# Reading an antibody interface with a CFEM domain-containing protein

Our starting design is an antibody Fv, modelled against a mostly helical surface of a CFEM domain-containing protein from Dothideomycetes.

Target sequence: MKSFAILAVVGVALAQDAGSLPQCGQTCVNNMIAIAQSSFGCSSGDVACYCSNQDFGYGVRDCAREACGSDAVAAQVISYGATYCAGE

Starting design: VH: QVQLVQSGAEVKKPGASVKVSCKAFGYTSTRGEIHWVRQAPGQGLEWVGWIYPDSGKTNYAQKFQGRVTMTRDTSISTAYMELSRLRSDDTAVYYCARDGSWSTSLEIWGQGTMVTVSS VL: DIQMTQSPSSVSASVGDRVTIACRASESVHIGLNWYQQRPGKAPQLLIYAASNLESGVPSRFSGSGSGTDFTLTINSLQPEDFATYYCQQVSTHPYTFGGGTKLEIK

Backbone model:
Amino acid sequence: MKSFAILAVVGVALAQDAGSLPQCGQTCVNNMIAIAQSSFGCSSGDVACYCSNQDFGYGVRDCAREACGSDAVAAQVISYGATYCAGE
Amino acid sequence: QVQLVQSGAEVKKPGASVKVSCKAFGYTSTRGEIHWVRQAPGQGLEWVGWIYPDSGKTNYAQKFQGRVTMTRDTSISTAYMELSRLRSDDTAVYYCARDGSWSTSLEIWGQGTMVTVSS
Amino acid sequence: DIQMTQSPSSVSASVGDRVTIACRASESVHIGLNWYQQRPGKAPQLLIYAASNLESGVPSRFSGSGSGTDFTLTINSLQPEDFATYYCQQVSTHPYTFGGGTKLEIK
């Protein structure tokens, strides 16, 4: 019955989770995208390229832990970011 | 391939301390957290804590606070867990595990170190 | 501490069956929930991270769902190698507690 939700969940989950991400997390993701473009050699919008370098994820994690004011809020950002890279 | 290799089995008396090592082989970032998880014989998994190798920052489960110390030596890619004032109910396999970049998922596990505490 | 309750504690099933395992958190963990498989005498292996994302190399018959407090691991068309113990773990709030495990046995 809900087999089609697998495809919709992947695309919709990324979009829906992005809309609910706290501002501190959005800032951290955008900063790391800029670093991926300037330092990892990634083209704009190339999510697979961003995610192929472990320092992308570690950078978002470290930024979120510094910027989000609590470990629980940072954990939400980290879990969203993991899902962002899961689709490649 | 990244591997985590742990030190060998230990037999200890109550009241002693044990220090387990966890050495990373292959390419590995010092930005990955090293977690410690234990499993008593026939029992489930229990999270002990983690260490962040870059800063040495730690987080311990309250149950182990005051008895556990986690350290690292980044020059040899090795993390350590020391548990003091051992009791018989500390008998377990102790695993180290590294997170998968940023998901806080335990992607890479060591083989485990059996620590036996008996009189 | 967030308590993680798994049900059932054990289940018997046949090859080809569909099996579901539940994990409930005592408070919201959002999607900060991982699933692990442990075969006897072996270290655990990651199956699912962030509630629903399949780890690389894990067969597609495994899937995870849920958010907040209620989570499910599903194994479609059970294979002989799937007889193991399964653990959930929350990674939202320290300490990163595990569920008590679900032992999946061959019927």
């Amino acid at each position: 019955m809900k087999s089609f939700a697998i495809l919709a969940v992947v695309g919709v989950a990324l979009a829906q989770d992005a809309g609910s991400l706290p501002q501190c997390g959005q800032t951290c993701v955008n900063n790391m995208i800029a670093i991926a473009q300037s330092s990892f050699g990634c083209s704009s919008g190339d999510v697979a390229c961003y995610c192929s370098n472990q320092d992308f994820g570690y950078g978002v994690r470290d930024c979120a832990r510094e910027a989000c004011g609590s470990d629980a809020v940072a954990a939400q950002v980290i879990s969203y970011g993991a899902t962002y890279c899961a689709g490649e | 391939q990244v591997q985590l290799v742990q030190s060998g089995a230990e037999v200890k008396k109550p009241g002693a301390s044990v220090k387990v090592s966890c050495k990373a082989f292959g390419y590995t970032s010092t930005r990955g957290e090293i977690h410690w998880v234990r499993q008593a014989p026939g029992q489930g998994l229990e999270w002990v804590g983690w260490i962040y190798p870059d800063s040495g920052k730690t987080n311990y489960a309250q149950k182990f606070q005051g008895r556990v110390t986690m350290t690292r030596d980044t020059s040899i890619s090795t993390a350590y867990m020391e548990l003091s004032r051992l009791r018989s109910d500390d008998t377990a396999v102790y695993y180290c595990a590294r997170d998968g970049s940023w998901s806080t998922s335990l992607e890479i596990w060591g083989q485990g170190t059996m620590v036996t505490v008996s009189s | 501490d967030i308590q993680m309750t798994q049900s059932p504690s054990s289940v018997s099933a046949s090859v080809g069956d569909r099996v579901t395992i539940a994990c409930r958190a005592s408070e919201s963990v959002h999607i900060g929930l991982n699933w692990y498989q442990q075969r006897p005498g072996k270290a655990p292996q990651l199956l699912i991270y962030a509630a629903s994302n399949l780890e690389s190399g894990v067969p597609s018959r495994f899937s995870g769902s849920g958010s907040g407090t209620d989570f499910t691991l599903t194994i479609n068309s059970l294979q002989p190698e799937d007889f193991a113990t399964y653990y959930c773990q929350q990674v939202s709030t320290h300490p990163y507690t595990f569920g008590g495990g679900t032992k999946l046995e061959i019927k």

Every structure and binding verdict here comes from computation rather than experiment. Numbering is sequential along each chain, and binder residues are marked VH or VL.

In CDR-H1, VH R31 forms salt bridges with target D55 and D62, and VH E33 pairs with target R65. From CDR-H3, VH W102 nestles among target F56, G57, V60, G81, A82 and C85, while VL lies along the stretch from target Q76 to A86. Each trial modifies the best design so far, called the reference, and is judged against it.

## VH T104Q

Does VH T104Q bring about stronger binding than that of the starting design?

Prediction: Yes, stronger binding is expected.

In CDR-H3, threonine only grazes target I78. The longer glutamine also brushes target R65. Nearby, VH Y52 settles against target R61, which loses its salt bridge to VH D99. These mixed changes do not clearly explain the gain. The variant becomes the reference.

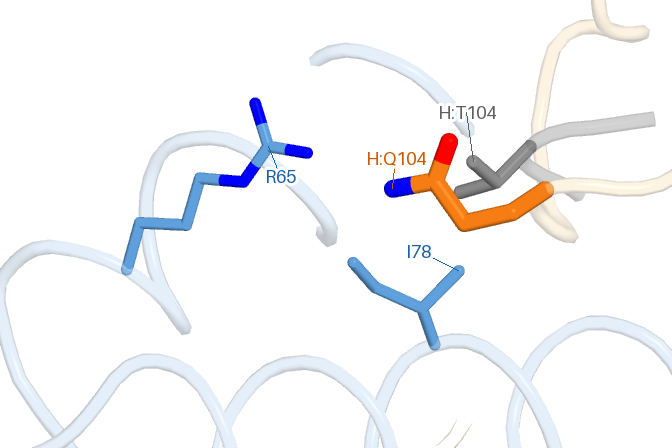
VH T104Q beside target R65 and I78, with the old side chain gray, the new one orange and target residues blue. Only one of the repeated predictions is pictured each time, with dashes for its possible hydrogen bonds; only those that persist from model to model count as bonds in the text.

## VH E33W

Will the target be bound less tightly after VH E33W?

Prediction: Yes, less tightly.

Tryptophan rests against target R61 and R65 but cannot supply glutamate's salt bridge to the latter. VH R98 also loses its hydrogen bond to target Y58. Charge pairing seems worth more here than added surface, and the reference stands.

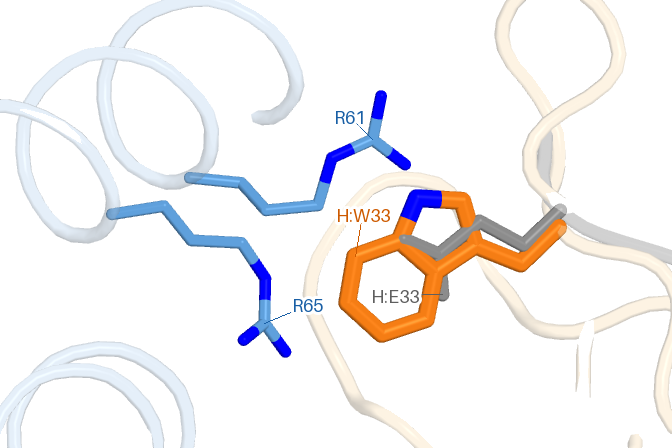
VH E33W with target R61 and R65.

## VH R31S

Can you determine whether binding rises after VH R31S?

Prediction: No, it falls.

Serine keeps the contact with target Y58 and the backbone hydrogen bond to target R61, but the salt bridges to target D55 and D62 disappear. Those bridges apparently outweigh the cost of holding a positive charge near target R61. We keep arginine.

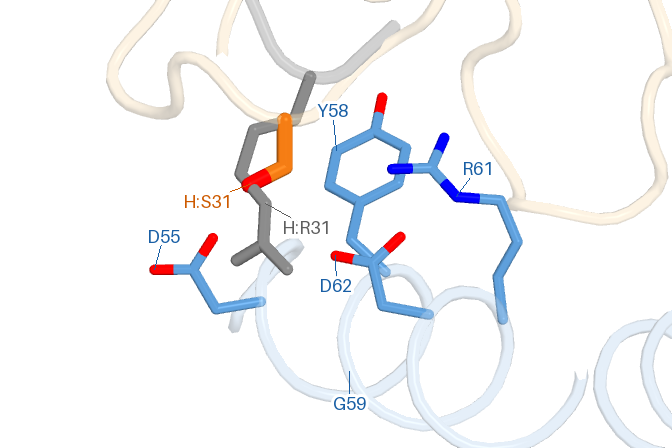
VH R31S among target D55, Y58, G59, R61 and D62.

## VH R31Y

What verdict would you give VH R31Y for binding the target?

Prediction: Unfavourable; computed binding goes down sharply.

Tyrosine lies against target D55 and Y58 and retains the backbone hydrogen bond, but its neutral ring replaces neither salt bridge. New bridges from VH E33 and VH D99 to target R61 do not appear to compensate. The reference is unchanged.

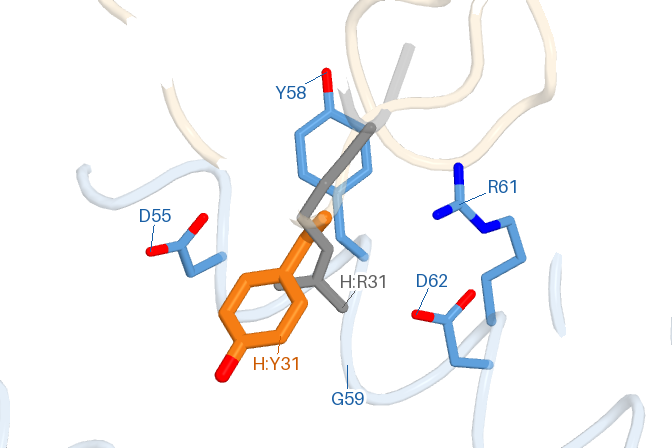
VH R31Y among target D55, Y58, G59, R61 and D62.

## VH S103F + Q104W

For VH S103F + Q104W, in which direction does binding change, if at all?

Prediction: Downward, by a large margin.

Light CDR-H3 contacts become fuller ones: phenylalanine meets target I78, and tryptophan meets target R61, R65, A74 and I78. Although hydrogen bonds form elsewhere, VH R31 loses its bridge to target D55, and VH Y52 its hydrogen bond to target R61. Bulk may disturb this polar network, though this trial alone cannot apportion blame. Neither replacement is kept.

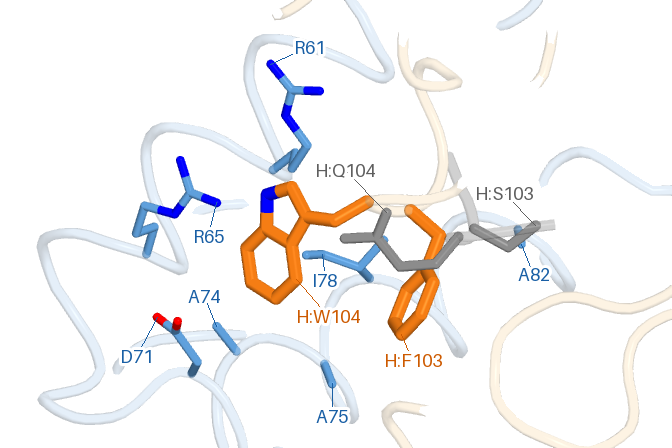
VH S103F + Q104W with target R61, R65, A74, I78 and neighbours.

## VL H30L

Does VL H30L leave binding better or worse than the reference?

Prediction: Worse.

Both side chains sit against target Q76 and Y80 from CDR-L1, but only histidine can hydrogen-bond to that glutamine. Losing this bond plausibly explains the decline, and histidine stays.

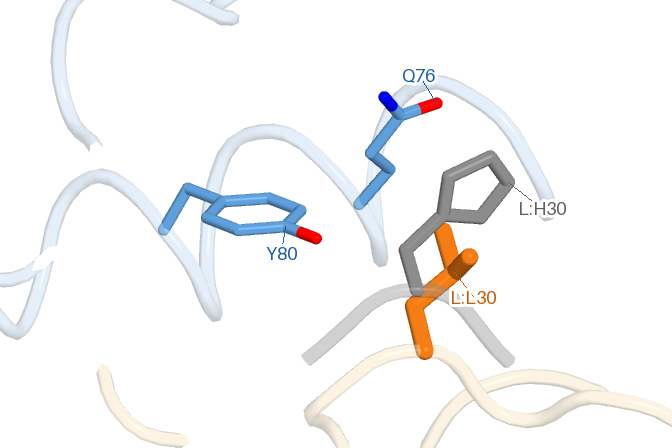
VL H30L beside target Q76 and Y80.

## VH S103I + VL Y49L

Does VH S103I + VL Y49L bring about stronger binding than that of the reference?

Prediction: No, modelled binding weakens.

Where serine skims target I78 and A82, isoleucine presses against target Y58, R61 and I78, and VH S101 loses contact with target Y58. In the VL framework, leucine scarcely reaches target A82, which tyrosine covers. Either replacement could be responsible, and neither is carried forward.

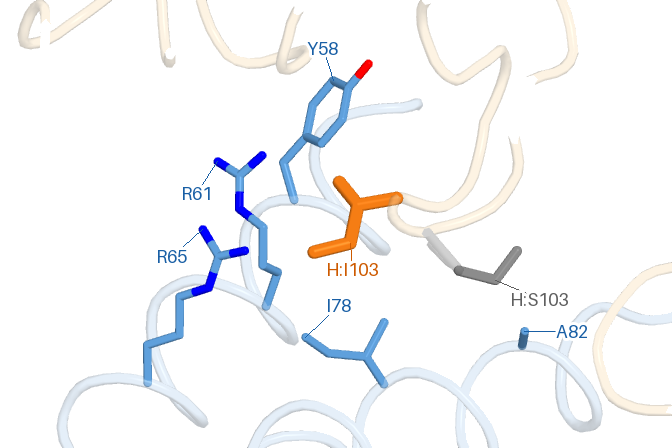
VH S103I with target Y58, R61, R65, I78 and A82.

## VH Q104W

Will the target be bound less tightly after VH Q104W alone?

Prediction: Yes, looser binding is expected.

Tryptophan again spreads over target R61, R65, A74 and I78, and the pose shifts. Despite new polar contacts, the bridge from VH R31 to target D55 and the hydrogen bond from VH Y52 to target R61 break again. The decline is milder than with VH S103F included, suggesting that phenylalanine adds its own penalty in that pair. Glutamine remains.

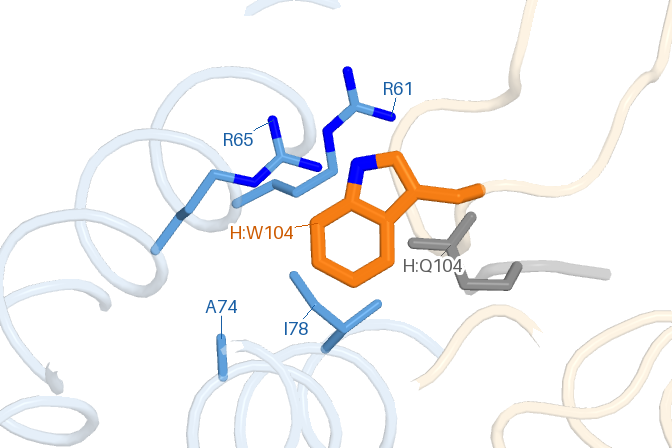
VH Q104W with target R61, R65, A74 and I78.

## VH E33R

Can you determine whether binding rises after VH E33R?

Prediction: No, it falls steeply.

This variant cannot be placed reliably on the target, so we have no new contacts to read. A reasonable inference is that reversing the charge turns attraction to target R65 into repulsion. The reference holds.

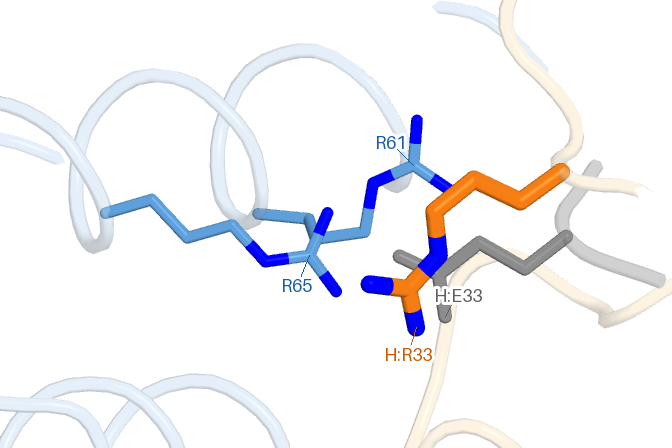
VH E33R with target R61 and R65.

## VL N53D

What verdict would you give VL N53D?

Prediction: Unfavourable; binding goes down.

This CDR-L2 position still touches target A86 but loses its hydrogen bond to target T83. Aspartate resembles asparagine in shape, so the missing amide donor or the added charge is the likely cause. We retain asparagine.

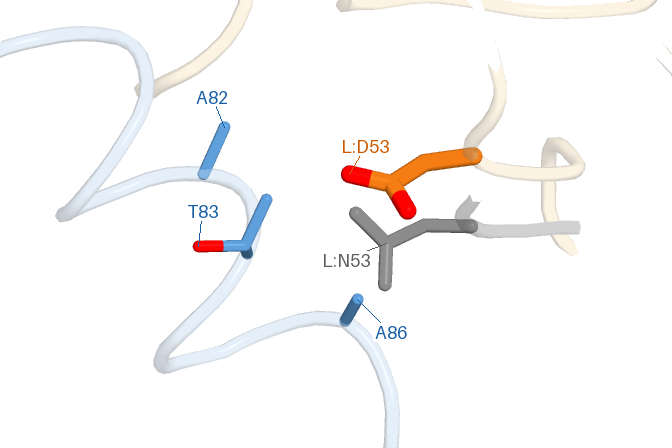
VL N53D beside target A82, T83 and A86.

## VH R31F

For VH R31F, which way does binding move, if at all?

Prediction: Downward; it deteriorates greatly.

Phenylalanine preserves the contact with target Y58 and the backbone hydrogen bond, but forfeits both salt bridges. VH Y52 also loses hold of target R61. Serine, tyrosine and phenylalanine together suggest that charge matters here and that a ring compounds its loss. Arginine stays.

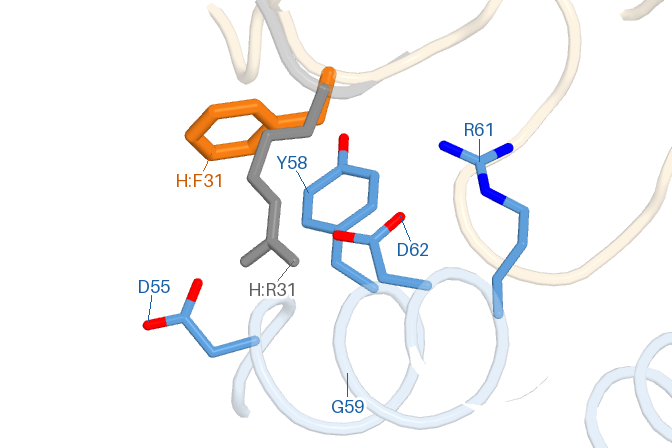
VH R31F among target D55, Y58, G59, R61 and D62.

## VH G32A + S103G

Does VH G32A + S103G leave binding better or worse than the reference?

Prediction: Better.

In CDR-H1, alanine only grazes target Y58, as glycine does. VH G103 gives up serine's faint contacts with target I78 and A82, and VH R98 loses its hydrogen bond to target Y58. The contacts do not explain the gain. Alanine might steady one loop, or glycine relax the other, but neither effect is isolated. Both replacements enter the reference.

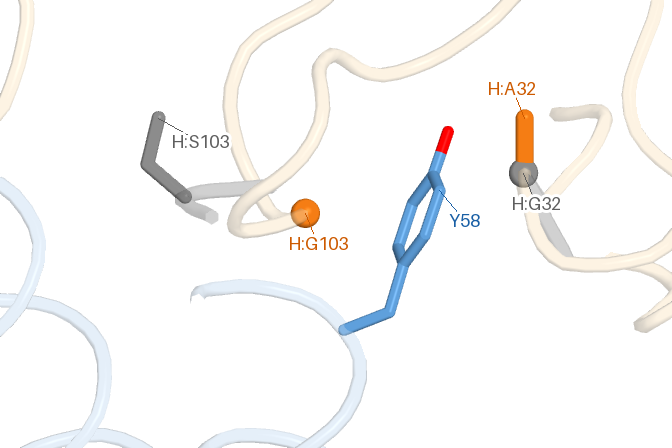
VH G32A + S103G with target Y58, the old binder overlaid on the new pose.

## VL G32A

Does VL G32A bring about stronger binding than that of the reference?

Prediction: Yes, stronger binding results.

Glycine in CDR-L1 lightly touches target S79. Alanine also brushes target A75, against which VH Q104 now rests. The added methyl group may improve the fit to this helix or restrain the loop. This variant becomes the reference.

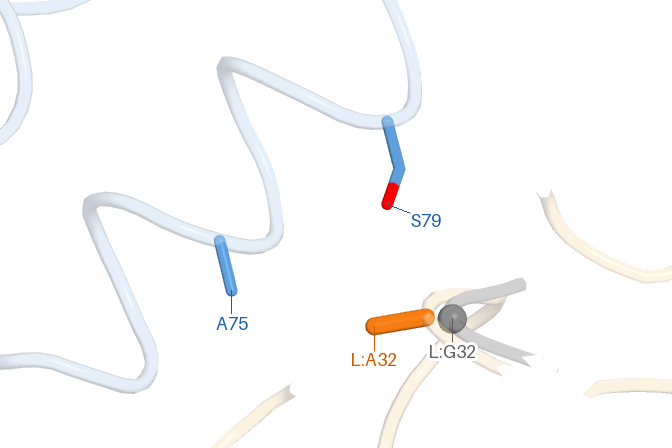
VL G32A beside target A75 and S79.

## VL A50G

Will the target be bound less tightly after VL A50G?

Prediction: No, about equally tightly.

Removing this CDR-L2 methyl group trades contact with target S79 for a glancing touch on target T83, suggesting that the original contact contributes little. The reference keeps alanine.

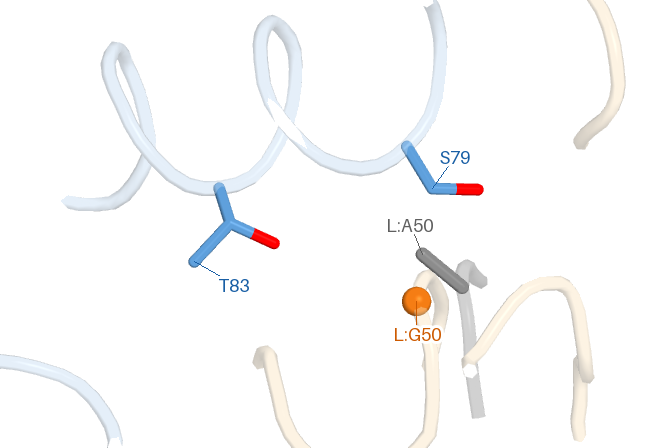
VL A50G beside target S79 and T83.

## VH Y52R

Can you determine whether binding rises after VH Y52R?

Prediction: No, it stays roughly flat.

In CDR-H2, tyrosine hydrogen-bonds to target R61 and D62. Arginine instead forms a salt bridge with target D62 while bringing positive charge close to target R61. The gain and the costs may cancel, and tyrosine stays.

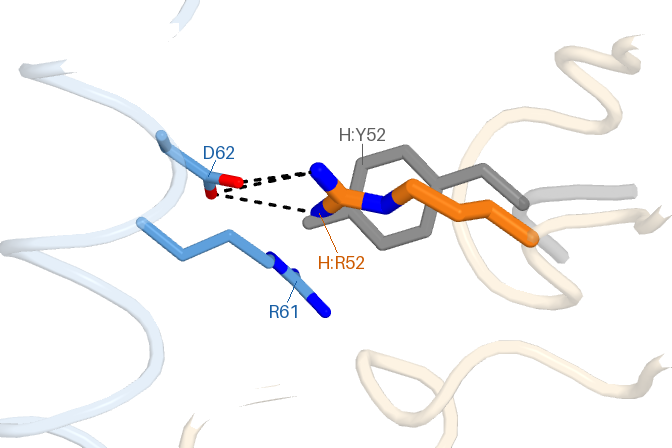
VH Y52R with target R61 and D62.

## What does this target want from a binder?

The best design in the series combines VH G32A + S103G + T104Q with VL G32A. It is predicted to bind far better than the start, with a confidently modelled interface.

Final design: VH: QVQLVQSGAEVKKPGASVKVSCKAFGYTSTRAEIHWVRQAPGQGLEWVGWIYPDSGKTNYAQKFQGRVTMTRDTSISTAYMELSRLRSDDTAVYYCARDGSWGQSLEIWGQGTMVTVSS VL: DIQMTQSPSSVSASVGDRVTIACRASESVHIALNWYQQRPGKAPQLLIYAASNLESGVPSRFSGSGSGTDFTLTINSLQPEDFATYYCQQVSTHPYTFGGGTKLEIK

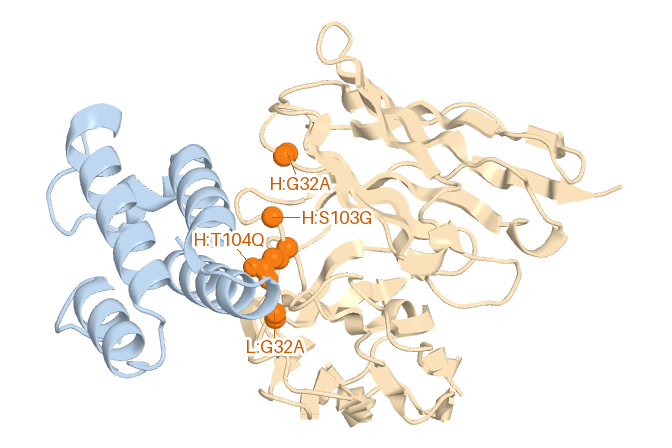
The final complex, with the target pale blue, the binder pale orange and side chains that differ from the start as orange spheres.

The predictions favour complementary charges in CDR-H1: VH R31 for target D55 and D62, and VH E33 for target R65. They also favour side chains capable of hydrogen bonding at VL H30 and VL N53, facing target Q76 and T83. VH W102 appears to be the aromatic anchor, although no trial tests it.

Around that anchor, the preferred combination is glutamine at VH 104, glycine at VH 103 together with alanine at VH 32, and alanine at VL 32. Glycine at VL 50 and arginine at VH 52 are tolerated. The predictions argue against removing or reversing the CDR-H1 charges, and against large rings at VH 103 and VH 104, even when they touch more of the target.